The target is a non-haem dioxygenase N-terminal domain-containing protein.

Target sequence: MGIEYKIKFVMPMDFDPSALLRKLPSPIERSAMAEIYNYAVESDGFYFVDHLVNREIASVALRLFIDEALTHSPSIQIIEP

Starting antibody Fv, with VH and VL each numbered sequentially: VH: EVQLQQSGAELVKPGASVKLSCTASGFDIELYVMHWVKQRPEQGLEWIGRIDVYNDFIKYDPKFQGKATITADTSSNTAYLQLSSLTSEDTAVYYCARLVGKTYWGQGTTLTVSS VL: DIVLTQSQKFMSTSVGDRVSVTCKASQNIDTSLAWYQQKPGQSPKALIYSASYRQSGVPDRFTGSGSGTDFTLTISNVQSEDLAEYFCQQSNSLPYTFGGGTKLEIK

Backbone model:
């Protein structure tokens, strides 16, 4: 159960995910984050899934992936994968 | 220097299991998604699945569900592919890869399943 | 699953020539296509990502083009070291899929 997103943009060759990962909203235990949302950094963008468990936390996380994509491209495409 | 070093060739009997390894140097696998790919001469390249190591978030091609198990160990900077209930159809070269940013592929591991 | 078709399995060319390898997707994948080179006995090497962007260290003579369903890898001024098999790969949808490959021979 959940809503899946593919956030497409031209991924820079020097992309370093560490700064993005440090910003992500997480419960005290990292494993509990995966119950709320999940993601993957892909060759042409980001995969994101909102598990519909905590809308506020998942919305913050999704926005961070969108904001990150927009630092690399003036436009992005979001599709259901 | 980024490098993916895979475990050596395996010769195994049908029905057995095998666990292949892929050790990264020059980057932290916890920050990346690690992919596994099967290659056979007549069937070409087949994507098996991937693991986002930070979240332990795993996706498989449905064809490999139940056949393949992907895991990772951040302390050894190593990703693993376990293949179960081996048959002759599992005879192939298996690659690990990092496909984000500059791409890197391991050298491949040849698995031969023979009675 | 998205099927990628490389209609020519073999191509033959000469040093200095220009050759085009094609890849057709069974549905729209926008620009979510990569090209790989694989030389005999070696692992794949990425050439192009997002349809038209060269990977680091790939010579200018390799160019990718296309979007939607029709994609082309063009090799200008072919060199003897370009003897390889070339594969397309889509990342629009899981599972990721690969084209069947095009073997380029250099005379």
């Amino acid at each position: 159960m959940g809503i899946e997103y593919k956030i497409k943009f031209v991924m820079p060759m020097d992309f370093d995910p560490s700064a993005l990962l440090r910003k992500l909203p997480s419960p005290i235990e990292r494993s509990a984050m995966a119950e709320i949302y999940n993601y993957a950094v892909e060759s042409d963008g980001f995969y994101f899934v909102d598990h519909l468990v905590n809308r506020e936390i998942a919305s913050v996380a999704l926005r961070l992936f969108i904001d990150e994509a927009l630092t690399h491209s003036p436009s992005i495409q979001i599709i259901e994968p | 220097e980024v490098q993916l070093q895979q475990s050596g060739a395996e010769l195994v009997k049908p029905g057995a299991s095998v666990k292949l390894s892929c050790t990264a140097s020059g980057f932290d696998i916890e920050l990346y998604v690690m992919h596994w790919v099967k290659q056979r001469p007549e069937q070409g390249l087949e994507w098996i699945g991937r693991i986002d190591v930070y979240n332990d978030f795993i996706k498989y091609d449905p064809k490999f569900q139940g056949k393949a198990t992907i895991t990772a160990d951040t302390s050894s900077n190593t990703a693993y592919l376990q293949l179960s209930s081996l048959t002759s159809e599992d005879t192939a070269v298996y690659y690990c890869a990092r496909l984000v940013g500059k791409t890197y592929w391991g050298q491949g591991t040849t698995l031969t399943v023979s009675s | 699953d998205i099927v990628l078709t490389q209609s020519q399995k073999f191509m033959s060319t000469s040093v200095g020539d220009r050759v085009s390898v094609t890849c057709k997707a069974s549905q729209n994948i926008d620009t979510s296509l990569a090209w790989y080179q694989q030389k005999p006995g070696q692992s794949p090497k990425a050439l192009i990502y997002s349809a038209s962007y060269r990977q680091s260290g790939v010579p200018d003579r390799f160019t990718g083009s296309g979007s939607g369903t029709d994609f082309t890898l063009t090799i200008s001024n072919v060199q003897s070291e370009d003897l390889a098999e070339y594969f397309c790969q889509q990342s629009n949808s899981l599972p990721y899929t690969f084209g069947g490959g095009t073997k380029l021979e250099i005379k």

Every structure and every effect on binding here comes from a computer model's assessment of the interface, not from measurement.

The first mutant combines VL S32A, R54S and Y96D. Put simply, it is predicted to stick to the target far less tightly than the starting design. VL Ser32 hydrogen bonds to target Lys8 and Asp44, which alanine cannot do with its side chain. VL Tyr96 grazes target Glu42, so an aspartate there could be repelled, while VL Arg54 has no consistent contact. The mutant cannot be placed reliably on the target, and no single change can be blamed.

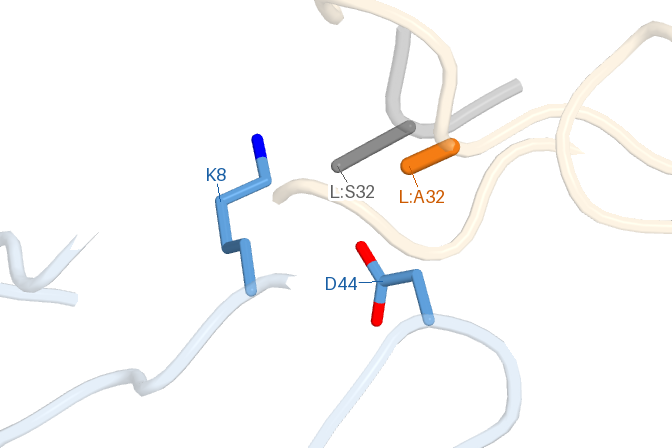
VL S32A near target Lys8 and Asp44, with the old side chain gray, the new one orange and target residues blue. The close-ups each come from a single predicted structure, whose polar contacts are dashed; a bond that most other predictions lack is treated as absent in the text.

With VH F57L, the model expects much looser binding. VH Phe57, in CDR-H2, rests against target Asn38, Tyr39 and Tyr47, whereas the leucine version finds no dependable binding position. Leucine is also hydrophobic, so this patch probably needs the broad, flat face of a ring.

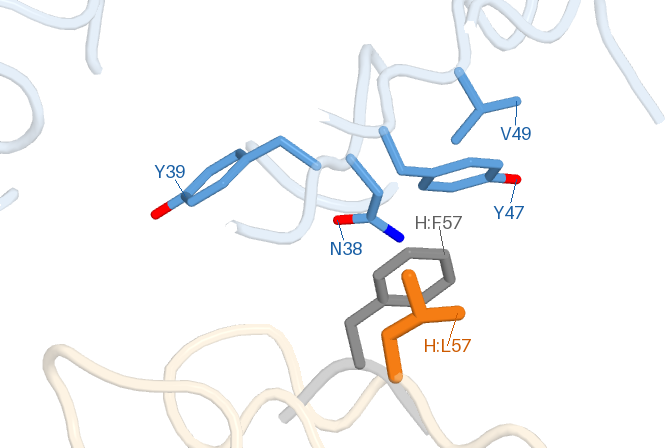
VH F57L beside target Asn38, Tyr39, Tyr47 and Val49.

What VL Y49K produces is essentially unaltered predicted binding. The framework tyrosine lies against target Met13, and the lysine gives that up for a glancing touch on target Ser43. The tyrosine's contact seems dispensable, but with nothing gained, the starting design remains the current lead.

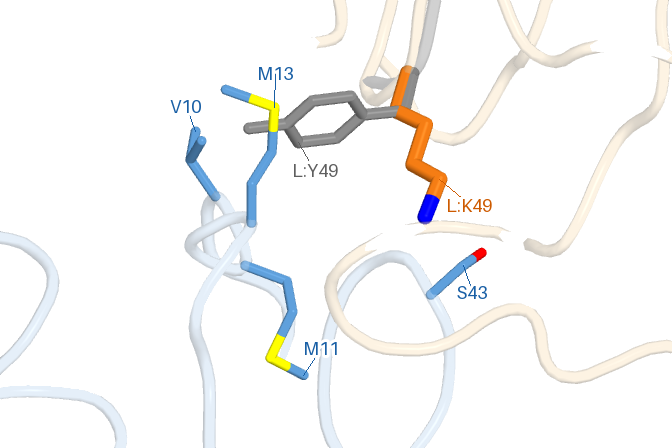
VL Y49K near target Val10, Met13 and Ser43.

My read on VL S32Y is a probable large loss in predicted affinity. Serine's hydrogen bonds to target Lys8 and Asp44 give way to an uncertain placement of the whole binder. Tyrosine keeps a hydroxyl but holds it at the far end of a bulky ring, which suggests that this CDR-L1 site needs a group both polar and short.

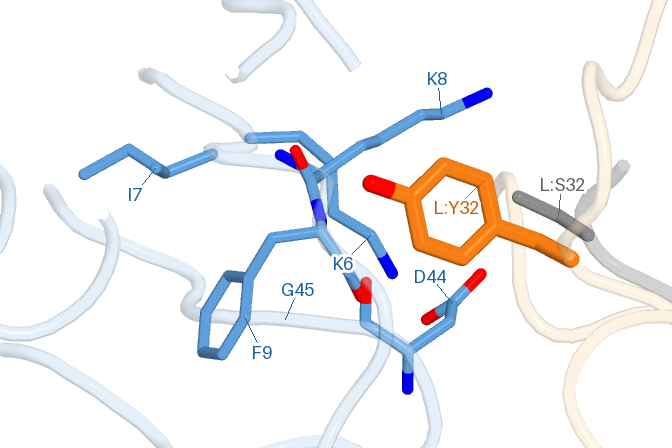
VL S32Y laid onto the earlier design's pose, among target Lys6, Lys8, Phe9 and Asp44.

Together, VH V33F, VH Y54Q and VL Y53E make the modelled binder stick far less tightly. In the current lead, VH Val33 meets target Ala40, VH Tyr54 leans on target Leu21, Arg30 and Met33, and VL Tyr53 covers target Val10. The mutant has no trustworthy docked structure. Crowding at VH 33 and loss of the tyrosines' packing are both plausible causes, but cannot be separated.

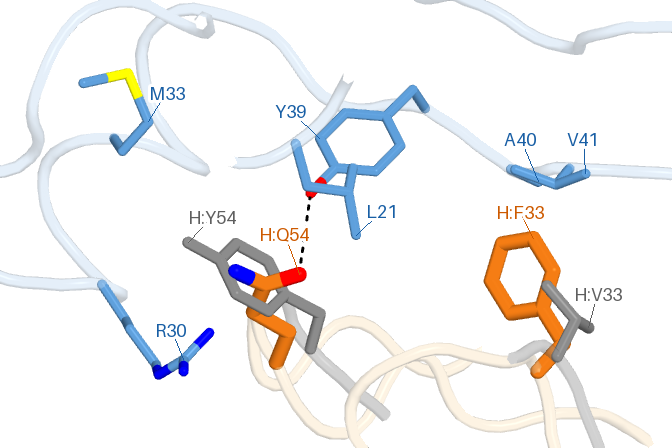
VH Y54Q and V33F near target Leu21, Arg30, Met33 and Ala40.

As for VH G101L with VL R54L and S91T, the prediction is much looser binding. VH Gly101, in CDR-H3, skims target Met11, Pro12 and Met13. VL Ser91 hydrogen bonds to target Asp44 and, through backbone, to target Lys6, while VL Arg54 holds no lasting contact. Extra bulk at either close approach might explain why the model cannot settle this mutant on the target.

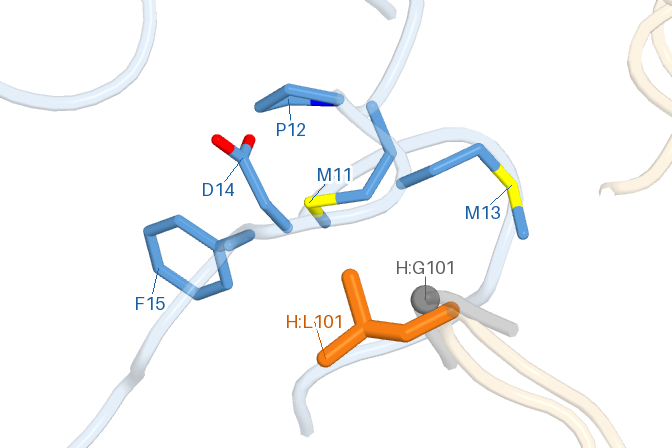
VH G101L alongside target Met11, Pro12, Met13 and Phe15.

What VH D52A produces is far tighter computed binding, and it becomes the current lead. The aspartate presses against target Tyr39 with no salt bridge to satisfy its charge, while alanine only brushes target Tyr39 and Ala40. Neighbouring VH Tyr54 lets go of target Arg30 and Met33, settles against Tyr39 and hydrogen bonds to the backbone of target Val41. VH Asn55 gains a bond to the Tyr39 backbone, though VH Val33 loses its packing with Ala40. Removing an unpaired charge probably lets CDR-H2 sit better on this strand.

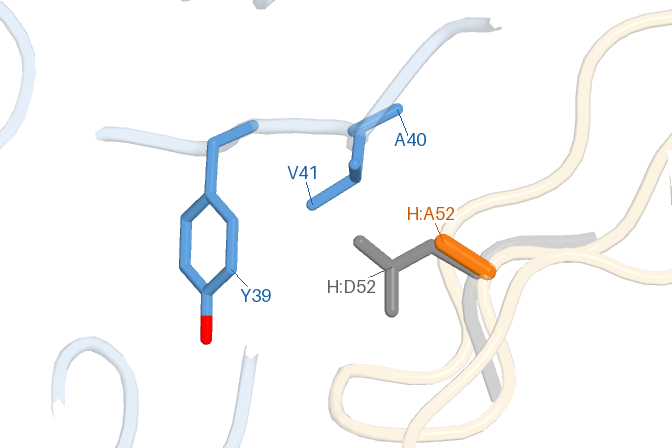
VH D52A facing target Tyr39, Ala40 and Val41.

For VH G101Y, the computed verdict is probably a steep drop in affinity. The ring touches target Pro12 and Met13 as lightly as glycine does, and adjacent VH Lys102 loses its backbone-to-backbone hydrogen bond with Met13. Gains between VH Phe57 and target Val49, and VH Lys59 and target Glu4, do not compensate. A large side chain may disturb the fit of CDR-H3.

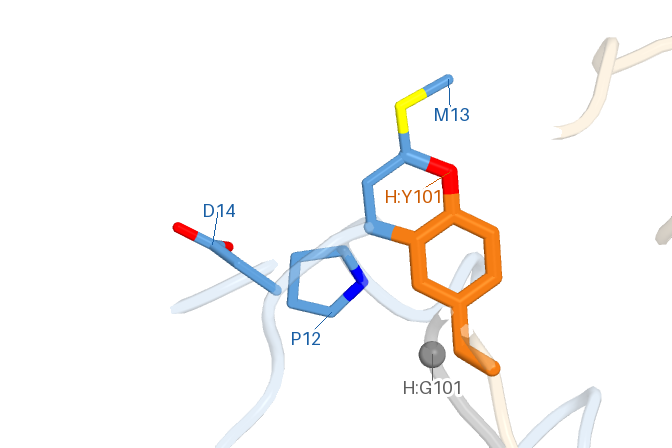
VH G101Y next to target Pro12, Met13 and Asp14.

In short, VH Y54R is predicted to make the binder stick more tightly, and it joins D52A in the current lead. Arginine keeps the contact with target Leu21 but gives up the tyrosine's hold on target Tyr39 and the Val41 backbone. It also lies against target Arg30, a like charge, so the local contacts do not explain the gain. The benefit may arise elsewhere: VH Val33 regains target Ala40, and VL Asn92 adds a backbone hydrogen bond to target Lys6.

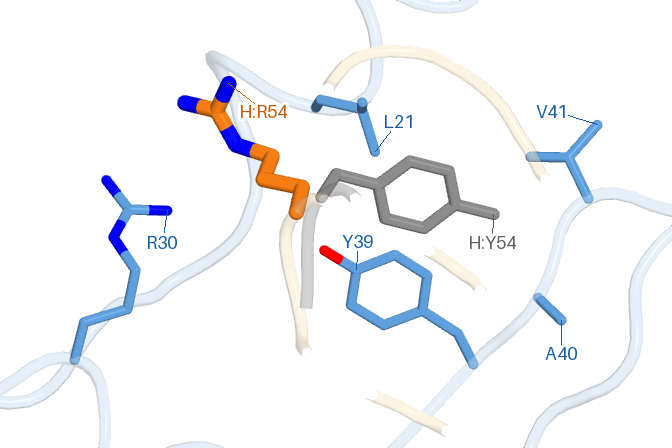
VH Y54R near target Leu21, Arg30, Tyr39 and Val41.

With VH L99S, the binder is expected to hold the target more loosely. Leucine and serine both just graze target Ser43. However, packing is lost between VH Arg50 and target Glu42 and between VH Lys102 and target Met13, as is a hydrogen bond from VL Ser91 to Ser43. Although VH Phe57 and Lys59 gain contacts, the leucine may be needed to brace the surrounding loops.

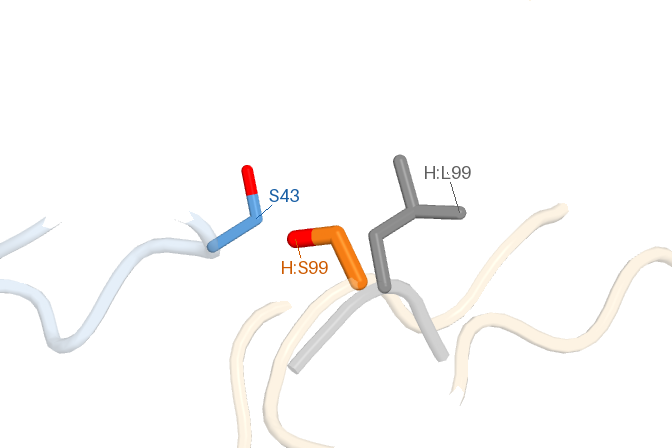
VH L99S beside target Ser43.

What VH G101I yields in the model is much weaker binding. Isoleucine makes fuller contact than glycine, meeting target Met11, Met13 and Ser43. Yet despite some gains in CDR-H2, VH Val33, Arg50 and Ala52 lose their packing against target Val41, Glu42 and Ala40, respectively. As with tyrosine, and possibly leucine, the likely problem is that bulk here shifts the binder's seating. Extra contact at one position need not improve the whole interface.

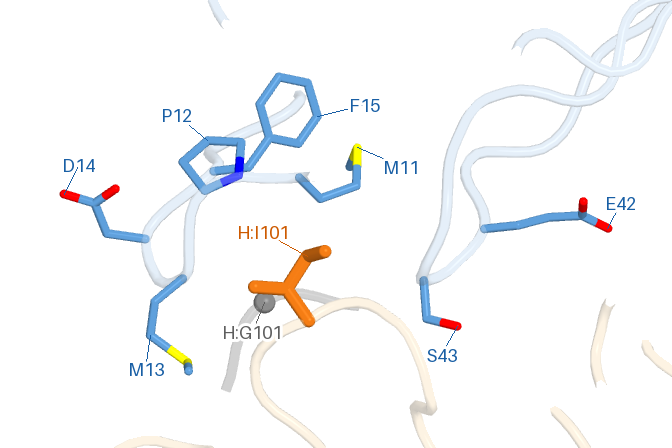
VH G101I among target Met11, Pro12, Met13, Glu42 and Ser43.

My read on VH V33T, VH N55Y and VL I29F together is a probable gain in predicted affinity, and all three enter the current lead. VH Thr33, similar in size to valine, trades packing on target Ala40 and Val41 for a hydrogen bond to the Val41 backbone. VH Tyr55 loses asparagine's bond to the target Tyr39 backbone, but lies against Tyr39, reaches target Pro27 and has a backbone bond to target Asn38. VL Phe29 makes a backbone hydrogen bond to target Lys8, which isoleucine only brushed, while VL Asp30 loses its salt bridge to that lysine. The credit belongs to the set.

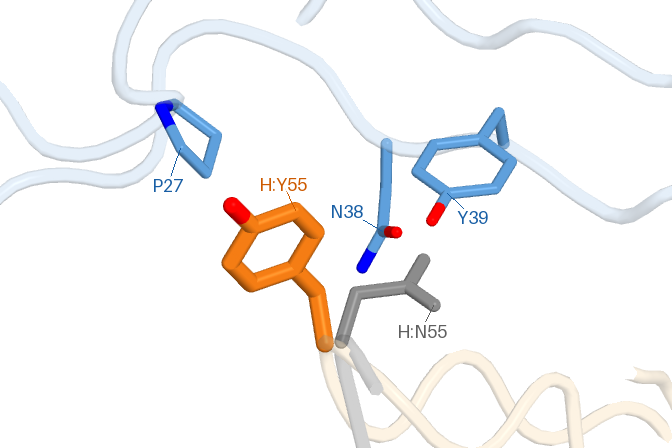
VH N55Y with target Pro27, Asn38 and Tyr39.

Put simply, VH T33H is predicted to loosen the binder's grip greatly. Threonine bonds to the backbone of target Val41, whereas with histidine no reliable complex emerges. Histidine can hydrogen bond too, so size is the likelier problem. That would also fit the earlier mutant carrying phenylalanine here.

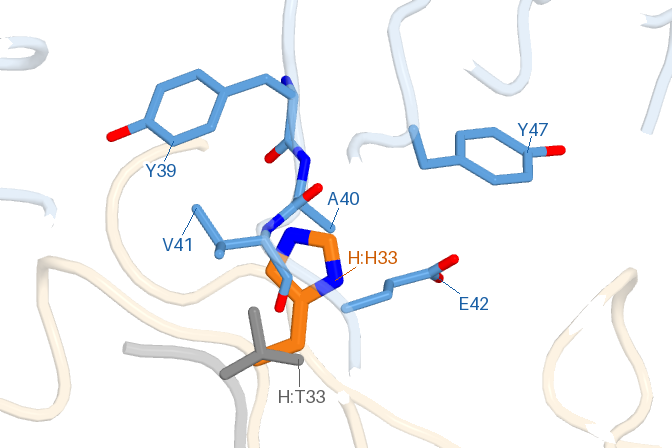
VH T33H laid onto the earlier design's pose, near target Tyr39, Ala40, Val41 and Glu42.

As for VH E30T, VH D56G and VL Y49K, the combination is modelled to bind more loosely. VH Thr30 grazes target Leu21 where glutamate had no stable contact, and VH 56 brushes target Asn38 as either residue. VL Tyr49's contact with target Met13 disappears, as does VH Lys102's packing there. Glycine might make CDR-H2 too flexible, but the contacts do not identify a cause.

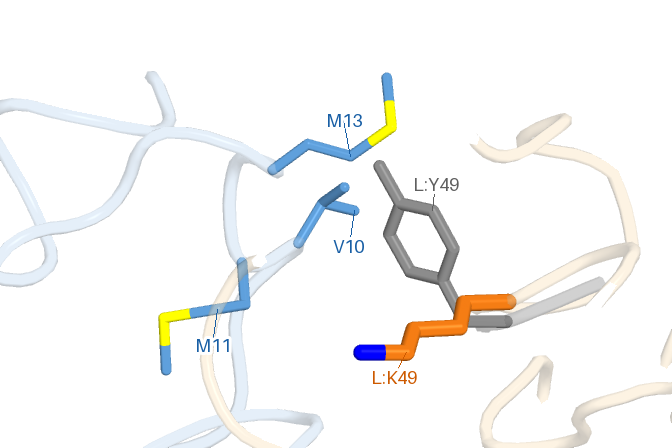
VL Y49K near target Val10, Met11 and Met13.

What VL Y49K alone produces in this lead is about the same predicted binding, so it is not kept. Lysine again swaps target Met13 for a light touch on target Ser43. VH Lys102 also loses its Met13 packing and VL Ser91 its Ser43 bond, while VH Leu31 and Val100 pick up target Ser18 and Phe15. The preceding loss therefore probably involves the VH changes.

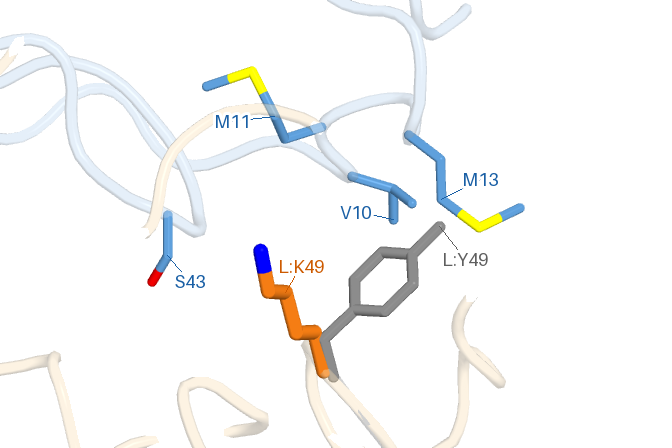
VL Y49K beside target Val10, Met13 and Ser43.

For VH E30T, VH K102N and VL Y53K, the computed verdict is probably no real difference, and the current lead stands. VH Asn102 keeps lysine's packing and backbone pairing with target Met13 and adds a bond to that residue's backbone. VL Lys53 covers target Val10 as tyrosine did, and VH Thr30 again just reaches target Leu21. These positions appear tolerant as long as the existing contacts survive.

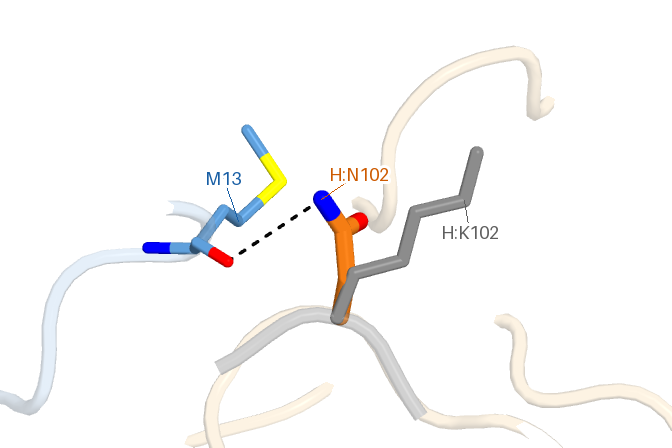
VH K102N against target Met13.

In short, VL S50G is predicted to leave the binder sticking much as before, and it is not carried forward. This CDR-L2 serine only skims target Val10, and glycine makes no persistent contact, so there seems to be little to lose.

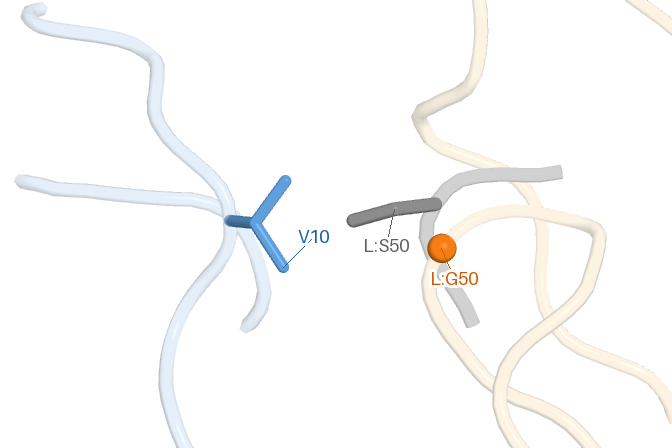
VL S50G near target Val10.

The best design overall carries VH V33T, D52A, Y54R and N55Y with VL I29F. It is predicted to bind far more tightly than the starting design, with a confidently modelled interface.

Its sequence: VH: EVQLQQSGAELVKPGASVKLSCTASGFDIELYTMHWVKQRPEQGLEWIGRIAVRYDFIKYDPKFQGKATITADTSSNTAYLQLSSLTSEDTAVYYCARLVGKTYWGQGTTLTVSS VL: DIVLTQSQKFMSTSVGDRVSVTCKASQNFDTSLAWYQQKPGQSPKALIYSASYRQSGVPDRFTGSGSGTDFTLTISNVQSEDLAEYFCQQSNSLPYTFGGGTKLEIK

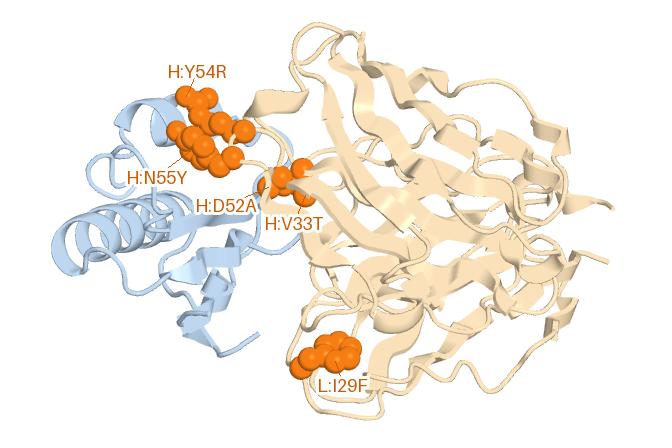
The whole final complex, with the target pale blue, the binder pale orange and side chains that differ from the start as orange spheres.

The predictions favor a close fit along target Asn38 to Asp44. That calls for a small, uncharged residue at VH 52, a compact one such as threonine at VH 33, and an aromatic ring at VH 57 against target Tyr39 and Tyr47. Arginine is favored over tyrosine at VH 54, for unclear reasons, and tyrosine at VH 55 and phenylalanine at VL 29 have support only as part of a combination. VH Arg50 and Lys59 supply positive partners for target Glu42 and Glu4, though neither is changed to test this.

The predictions also favor keeping leucine at VH 99, glycine at VH 101 and the backbone bond from VH 102 to target Met13. Small polar residues at VL 32 and 91 appear to suit target Lys6, Lys8, Ser43 and Asp44, while VL 49 and 50, and perhaps VL 53, allow more freedom. What they disfavor is bulk at VH 33, VH 101 or VL 32, an acid at VH 52, and loss of the ring at VH 57.